# Fitting a minibinder to an archaeal ParB-domain protein

A tryptophan, flanked by an asparagine and a cysteine in a loop, marked the site studied here. The target was a ParB N-terminal domain-containing protein from Thermoprotei, possibly a single domain of it, and the binder was a helical minibinder of 77 residues. All structures and binding outcomes below were computed predictions, not measurements.

Target sequence: MTTTQNYQYLTNLLTKLELKTCVVDIKTLRPHEEVIAEKVNQVKRDILSRGYVKYPVLVDLKTFVILDGHHRVEALKQLGFDKAPVFFVDYSKSYIIVKSFRKDFNVTKQLVVEAGLSNRLLPPKTSRHILVRIPLPSSFVPIYILSSSRYNWCLPTIEKLLTFNTSN

Starting binder: SDAERFKAMVQIVASVVEDELGKLIKELQPSEEQIAKLKGVLKEFMEKAKKVEETNSQDALEALVQDFVQKVMAVLN

Predicted starting complex, target first:
Amino acid sequence: MTTTQNYQYLTNLLTKLELKTCVVDIKTLRPHEEVIAEKVNQVKRDILSRGYVKYPVLVDLKTFVILDGHHRVEALKQLGFDKAPVFFVDYSKSYIIVKSFRKDFNVTKQLVVEAGLSNRLLPPKTSRHILVRIPLPSSFVPIYILSSSRYNWCLPTIEKLLTFNTSN
Amino acid sequence: SDAERFKAMVQIVASVVEDELGKLIKELQPSEEQIAKLKGVLKEFMEKAKKVEETNSQDALEALVQDFVQKVMAVLN
Repeated sequence: MTTTQNYQYLTNLLTKLELKTCVVDIKTLRPHEEVIAEKVNQVKRDILSRGYVKYPVLVDLKTFVILDGHHRVEALKQLGFDKAPVFFVDYSKSYIIVKSFRKDFNVTKQLVVEAGLSNRLLPPKTSRHILVRIPLPSSFVPIYILSSSRYNWCLPTIEKLLTFNTSN
Repeated sequence: SDAERFKAMVQIVASVVEDELGKLIKELQPSEEQIAKLKGVLKEFMEKAKKVEETNSQDALEALVQDFVQKVMAVLN
């Protein structure tokens, strides 16, 4: 087996993770932005009242840097869950773009990754991430599956979680 | 930590491997004997994956996946 064949196997593995929703340990995720305490409390109340997380947290599959969903991750952590639903993307690809909410500096993908890797967080409401022509799936992940007794794993489809919620 | 992220990556890969094998069985509809052998290959993979989690070695993860693919192909030939 050649070095090129080995890289092809690894590339296939990463491709299989790309655009998948997985249940992942919060402690492995790298925030890049600070949170606003009032917003975290609002998200905590929303999660508790619904009993599920509607949208997964957007995460770079290469670095585990959180791109979107900082308040959801912090809310889940404060509620005592150690896992979050994550939608993995390849941040190097053109289907994910970053825009700045700030006039005083430009936000690039490099700045976001550097903030996450260094743990030197940007102020809240600094970056906005947009998926281009790829809808963010609504996952409706019930909070009971976000407990510490479960391994890190990927959901097969959104439909299986939704059928859980449709019983008469 | 980097060790915890590697452990999570191995577990995620194992989850994807299990799902992809299930899809392959559904698509190819192999014999009952072949299904039993594939289940054994998967069980061995999962046991080895737990050991690989503790290695923090990308090379070990890559070798594990290669071994799995080779064994699956051998069953299906």

At the start, binder helix 1 supplied nearly the whole interface. Its Asp2 and Glu4 formed salt bridges with target Arg30 and Lys27, and its Gln11, Ile12, Ser15 and Val16 ran along the target loop around Trp153. Each round applied one or more swaps to the parent sequence, meaning the best design so far.

## Round 1: Gln11Tyr + Val13Ser + Glu20Asp

Together, these helix 1 swaps were predicted to destabilize the complex severely. In the parent sequence, Gln11 hydrogen-bonded to target Asn152, Glu20 paired with target Lys16, and Val13 had no consistent partner. The variant could not be placed reliably. Tyrosine may have failed to replace the glutamine amide, but no single swap could be blamed.

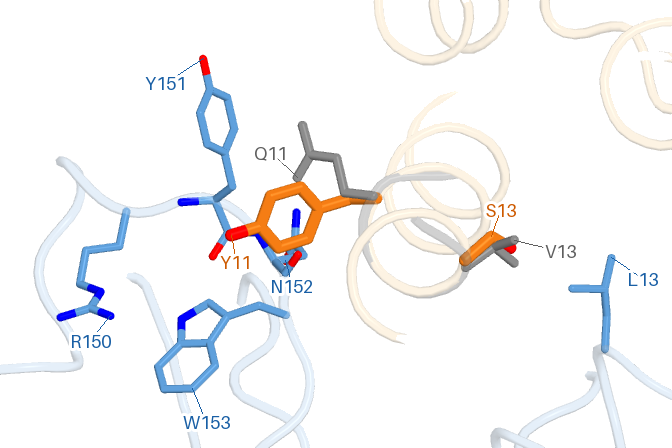
Gln11Tyr and Val13Ser overlaid on the earlier pose, with old side chains gray, new ones orange, and target residues, including Leu13, Tyr151 and Asn152, blue. Throughout, dashed lines are the polar contacts of just the one model drawn; the text goes by what most predictions agree on, which may be fewer bonds.

## Round 2: Glu62Thr

Glu62Thr left the modelled interaction about as strong as before and was not kept. On binder helix 3, glutamate had made no lasting target contact, and threonine only grazed target Leu10. Binder Met9 lost contact with target Leu17 at no evident cost.

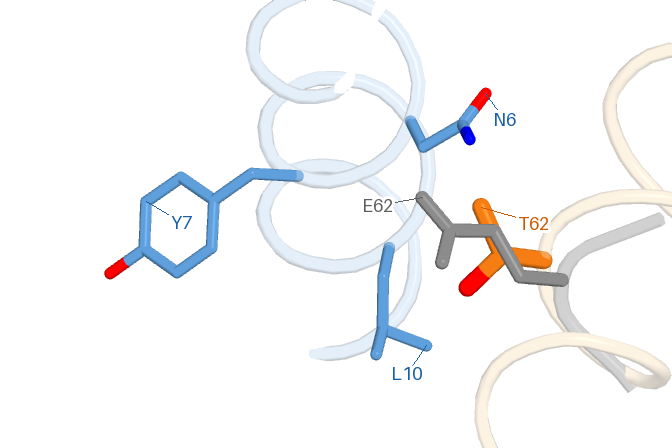
Glu62Thr with target Asn6, Tyr7 and Leu10.

## Round 3: Gln66Ala

In silico, Gln66Ala roughly matched the parent sequence, which was retained. Neither side chain engaged the target steadily from helix 3, so shortening it probably removed little. Binder Val16 gained a contact with target Leu17.

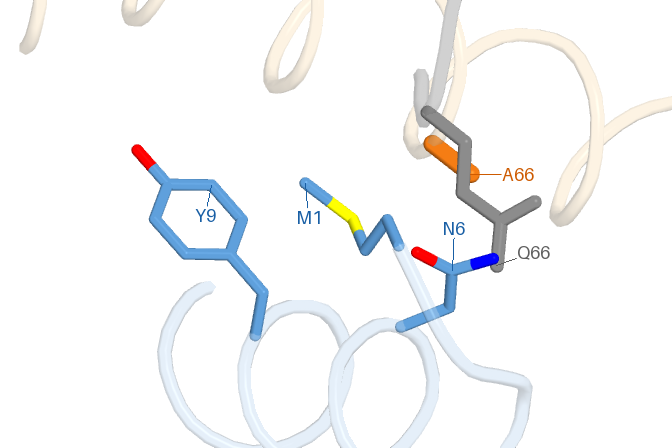
Gln66Ala with target Met1, Asn6 and Tyr9.

## Round 4: Glu62Gln

Predicted binding was essentially unchanged by Glu62Gln, and the swap was set aside. It removed a negative charge while preserving size, but the amide, like the acid, found no regular partner. Elsewhere, binder Glu20 came to rest against target Leu10.

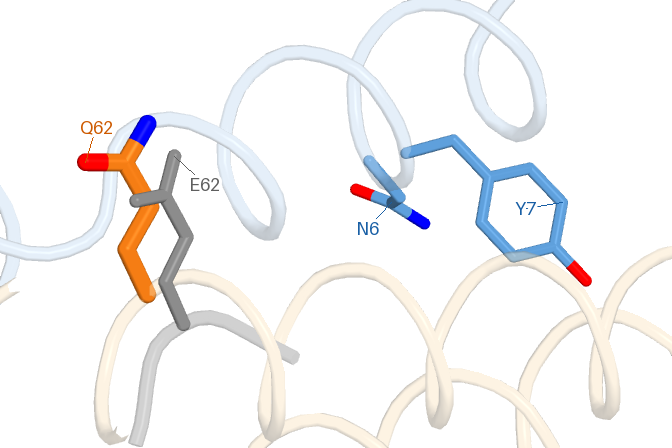
Glu62Gln with target Asn6 and Tyr7.

## Round 5: Val16Phe + Glu20Lys

With Val16Phe + Glu20Lys, the modelled interaction became much weaker, and the pair was discarded. Binder Val16 had nestled among target Lys16, Lys20 and Cys154, while binder Glu20 offset the charge of that same Lys16. No dependable arrangement emerged for the variant. Crowding by the aromatic ring and repulsion between lysines were both plausible causes.

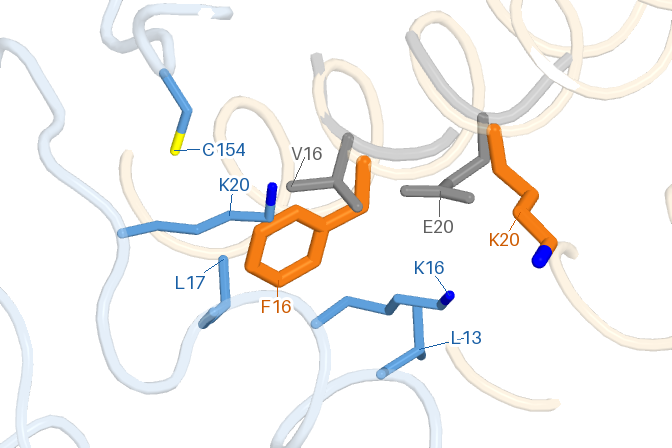
Val16Phe and Glu20Lys superimposed on the earlier pose, with target Lys16, Leu17, Lys20 and Cys154.

## Round 6: Glu4Ala + Gln11Leu + Glu20Asp

This combination underperformed the parent sequence by a wide margin in silico, and its position on the target was uncertain. Alanine could not reproduce binder Glu4's salt bridge to target Lys27, nor leucine the side-chain hydrogen bonding to target Asn152, and aspartate had less reach toward target Lys16. Any of these might have contributed.

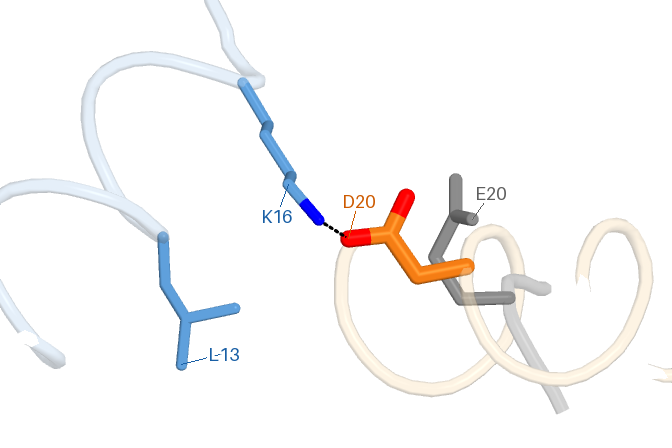
Glu20Asp with target Leu13 and Lys16.

## Round 7: Gln70Asn

Gln70Asn was predicted neither to stabilize nor to destabilize the complex appreciably, so the parent sequence stood. Neither amide held a contact with the target from this helix 3 position, which probably explained the indifference.

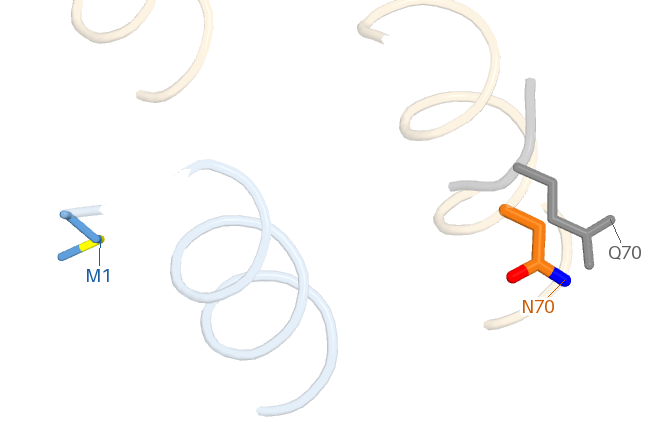
Gln70Asn with target Met1.

## Round 8: Glu62Gln + Val65Met

These helix 3 swaps made little difference to computed binding and were not adopted. Binder Gln62 again lacked a partner. Binder Val65 had leaned on target Leu13, whereas methionine met target Leu14, apparently an even trade of hydrophobic contacts.

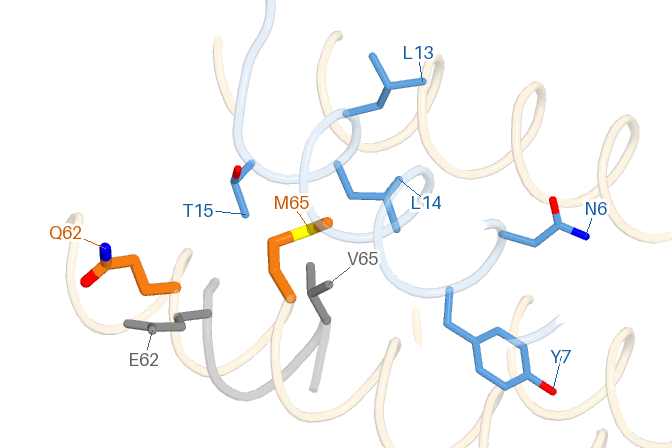
Glu62Gln and Val65Met with target Asn6, Tyr7, Leu13 and Leu14.

## Round 9: Met9Arg + Glu20Leu + Glu62Gln

This set was predicted to strengthen binding, and the variant became the parent sequence. Binder Met9 had lain against target Leu17 and Phe64. Arginine kept the Phe64 contact and added hydrogen bonds to the backbone of target Leu61 and Lys62, a role suited to its long aliphatic stem and donor-rich tip.

The binder also shifted on the target. Its Leu20 gave up the salt bridge to target Lys16 and settled against target Leu14, while its Gln62 met target Thr11 and hydrogen-bonded to Asn12 and Thr15 of the same chain. Glu62Gln alone had been neutral, so the gain presumably required at least one companion swap.

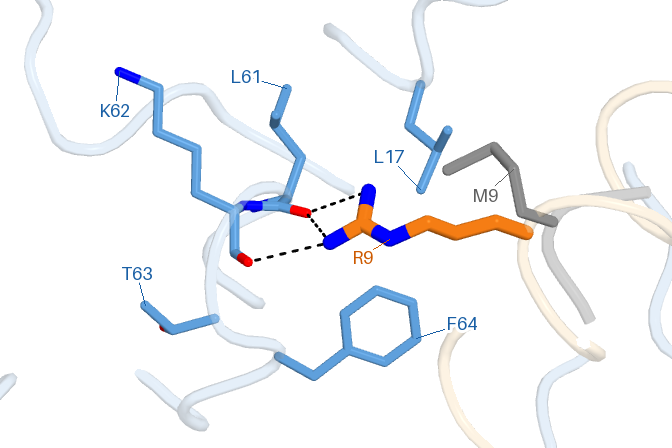
Met9Arg with target Leu17, Leu61, Lys62 and Phe64.

## Round 10: Arg5His + Ile12His + Ser15Val

A large loss of predicted stability followed these helix 1 swaps, and none was kept. Binder Arg5 had hydrogen-bonded to the backbone of target Thr28, and binder Ser15 to that of target Cys154. Between them, Ile12 had occupied a largely hydrophobic patch including target Leu17, Cys22 and Phe88. The variant had no trustworthy placement, but polar histidine in that patch and the loss of the serine hydroxyl were reasonable suspects.

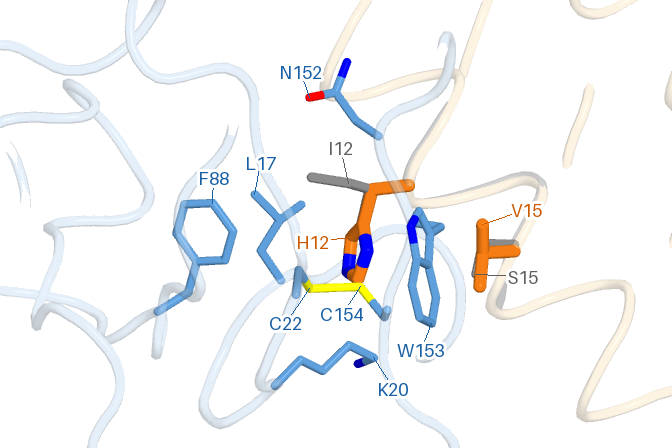
Ile12His and Ser15Val overlaid on the earlier pose, with target Leu17, Phe88, Trp153 and Cys154.

## Round 11: Asp19Glu + Leu20Met + Gln70Ile

The modelled interaction weakened sharply with this trio, leaving the parent sequence in place. Since the shift, binder Asp19, Leu20 and Gln70 had rested on target Pro156, Leu14 and Tyr7, respectively. The variant could not be positioned with confidence, and the old contacts did not explain so large a drop.

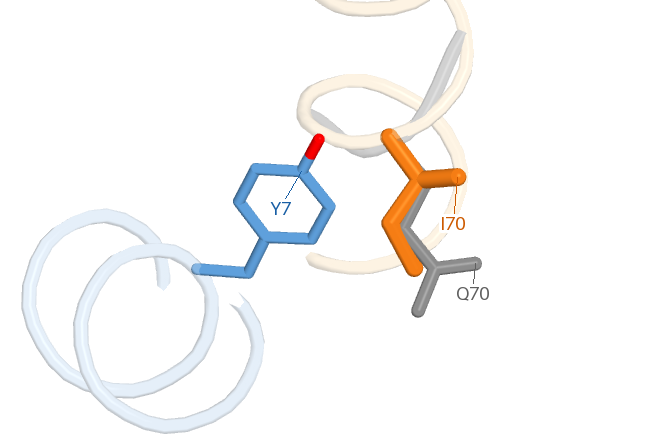
Gln70Ile superimposed on the earlier pose, with target Tyr7.

## Round 12: Ile12Leu + Leu20Glu

Ile12Leu + Leu20Glu outperformed the parent sequence in silico, and both swaps were carried forward. Binder Leu12 kept all of isoleucine's neighbors and added target Val24, Phe64 and Trp153, suggesting that branching farther from the backbone fitted the hydrophobic patch better. The restored binder Glu20 still touched target Leu14 and now formed a salt bridge with target Lys20. Either swap, or both, could have supplied the gain.

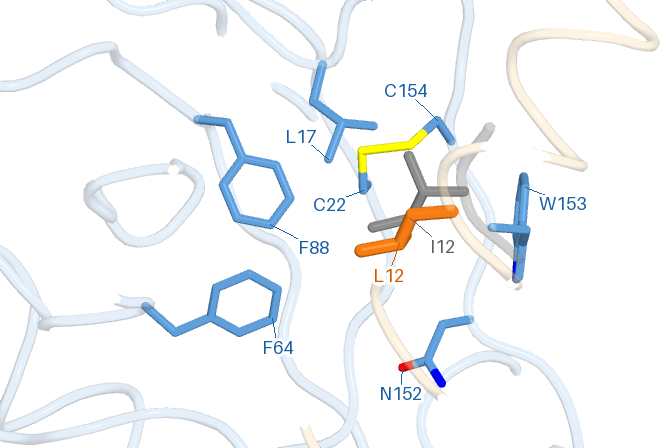
Ile12Leu with target Leu17, Cys22, Phe64, Phe88 and Trp153.

## Round 13: Val16Ile + Gln66Met

This pair was predicted to weaken binding and was dropped. The binder moved, and its residue 16 exchanged target Thr15, Lys20 and Cys154 for Lys16 and Leu17. Its residue 66 left target Tyr7 for Asn6 and Tyr9. As in round 5, extra bulk at position 16 may have fitted poorly, although a second swap again clouded the inference.

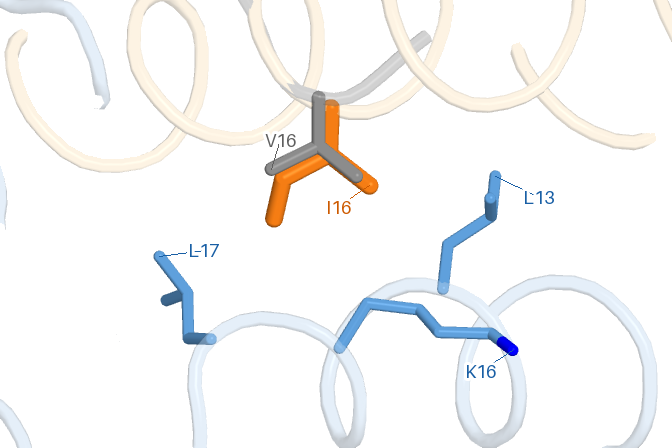
Val16Ile with target Leu13, Lys16 and Leu17, the old binder overlaid on the new pose.

## Round 14: Ser15Arg

By itself, Ser15Arg was predicted to destabilize the complex greatly, so serine stayed. Arginine still lay against target Trp153, but the hydrogen bond to the backbone of target Cys154 disappeared, and binder Val16 lost touch with that cysteine. A small hydroxyl side chain probably let helix 1 approach the loop closely, a reading also consistent with Ser15Val in round 10.

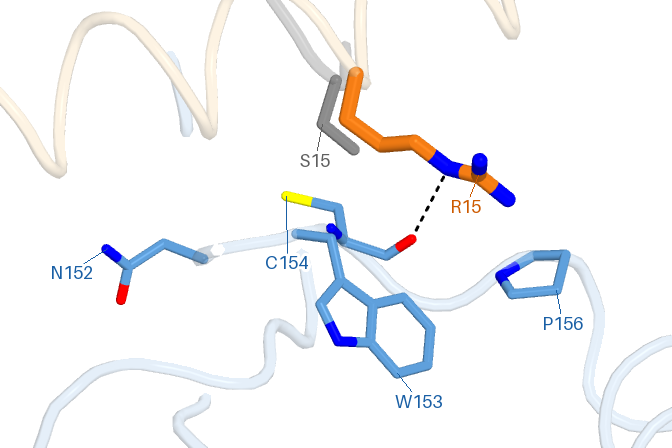
Ser15Arg with target Asn152, Trp153, Cys154 and Pro156.

## Round 15: Phe68Tyr

The modelled interaction grew stronger with Phe68Tyr, and the swap was kept. On binder helix 3, phenylalanine had only brushed target Leu14, and tyrosine made no persistent target contact, so direct contacts did not explain the result. The added hydroxyl may have acted indirectly: binder Glu20 left target Leu14, regained its salt bridge to target Lys16 and met target Leu161. Binder Val13 and Val65 both lost contact with target Thr15.

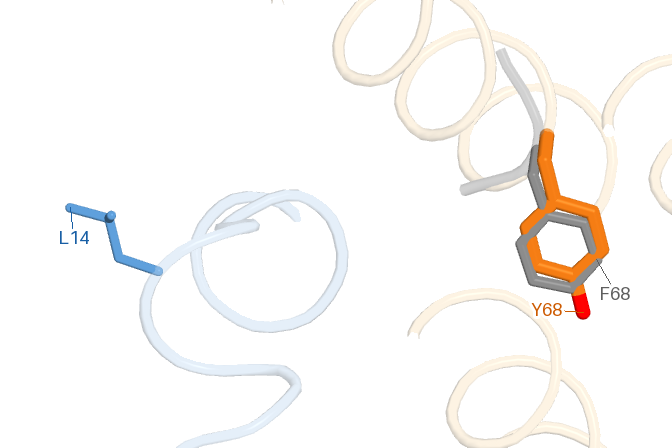
Phe68Tyr with target Leu14.

## The resulting design

The best design came from round 15 and far outperformed the starting binder in silico. It carried Met9Arg + Ile12Leu + Glu62Gln + Phe68Tyr, position 20 having returned to glutamate.

Final binder: SDAERFKARVQLVASVVEDELGKLIKELQPSEEQIAKLKGVLKEFMEKAKKVEETNSQDALQALVQDYVQKVMAVLN

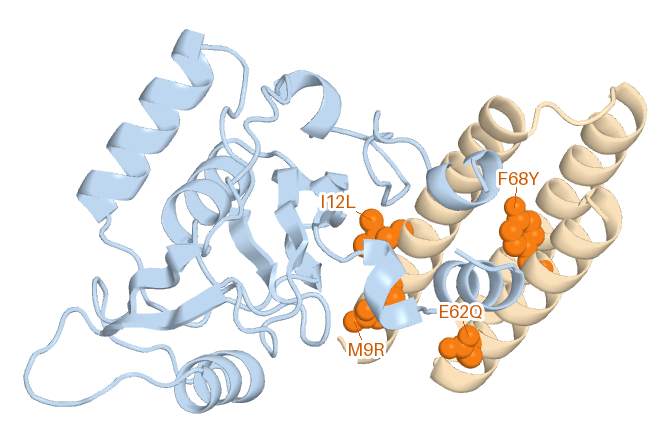
The whole final complex, with the target pale blue, the binder pale orange, and side chains that differ from the start as orange spheres.

## What this target wants from a binder

The predictions favored an interface carried by binder helix 1. At its center, Leu12 filled the hydrophobic patch around target Leu17, Phe64 and Phe88, flanked by an amide at position 11 for target Asn152, a small hydroxyl at 15 for the backbone of target Cys154, and a compact valine at 16. Of these, only Ser15 was tested alone.

Around that center, the favored design placed acids at binder positions 2, 4 and 20 opposite target Arg30, Lys27 and Lys16, although leucine at 20 also appeared in an improved variant. Binder Arg5 lay against target Phe64, binder Arg9 donated hydrogen bonds to the target backbone, and binder Lys23, Leu24 and Glu27 gathered around target Leu161. Helix 3 played a supporting role near target Thr11 and Leu13, with tyrosine preferred over phenylalanine at binder position 68.

The clearest thing to avoid, by these predictions, was a long, charged side chain in place of binder Ser15. Combinations that enlarged its Val16, removed its Gln11 amide or put histidine at position 12 were also disfavored.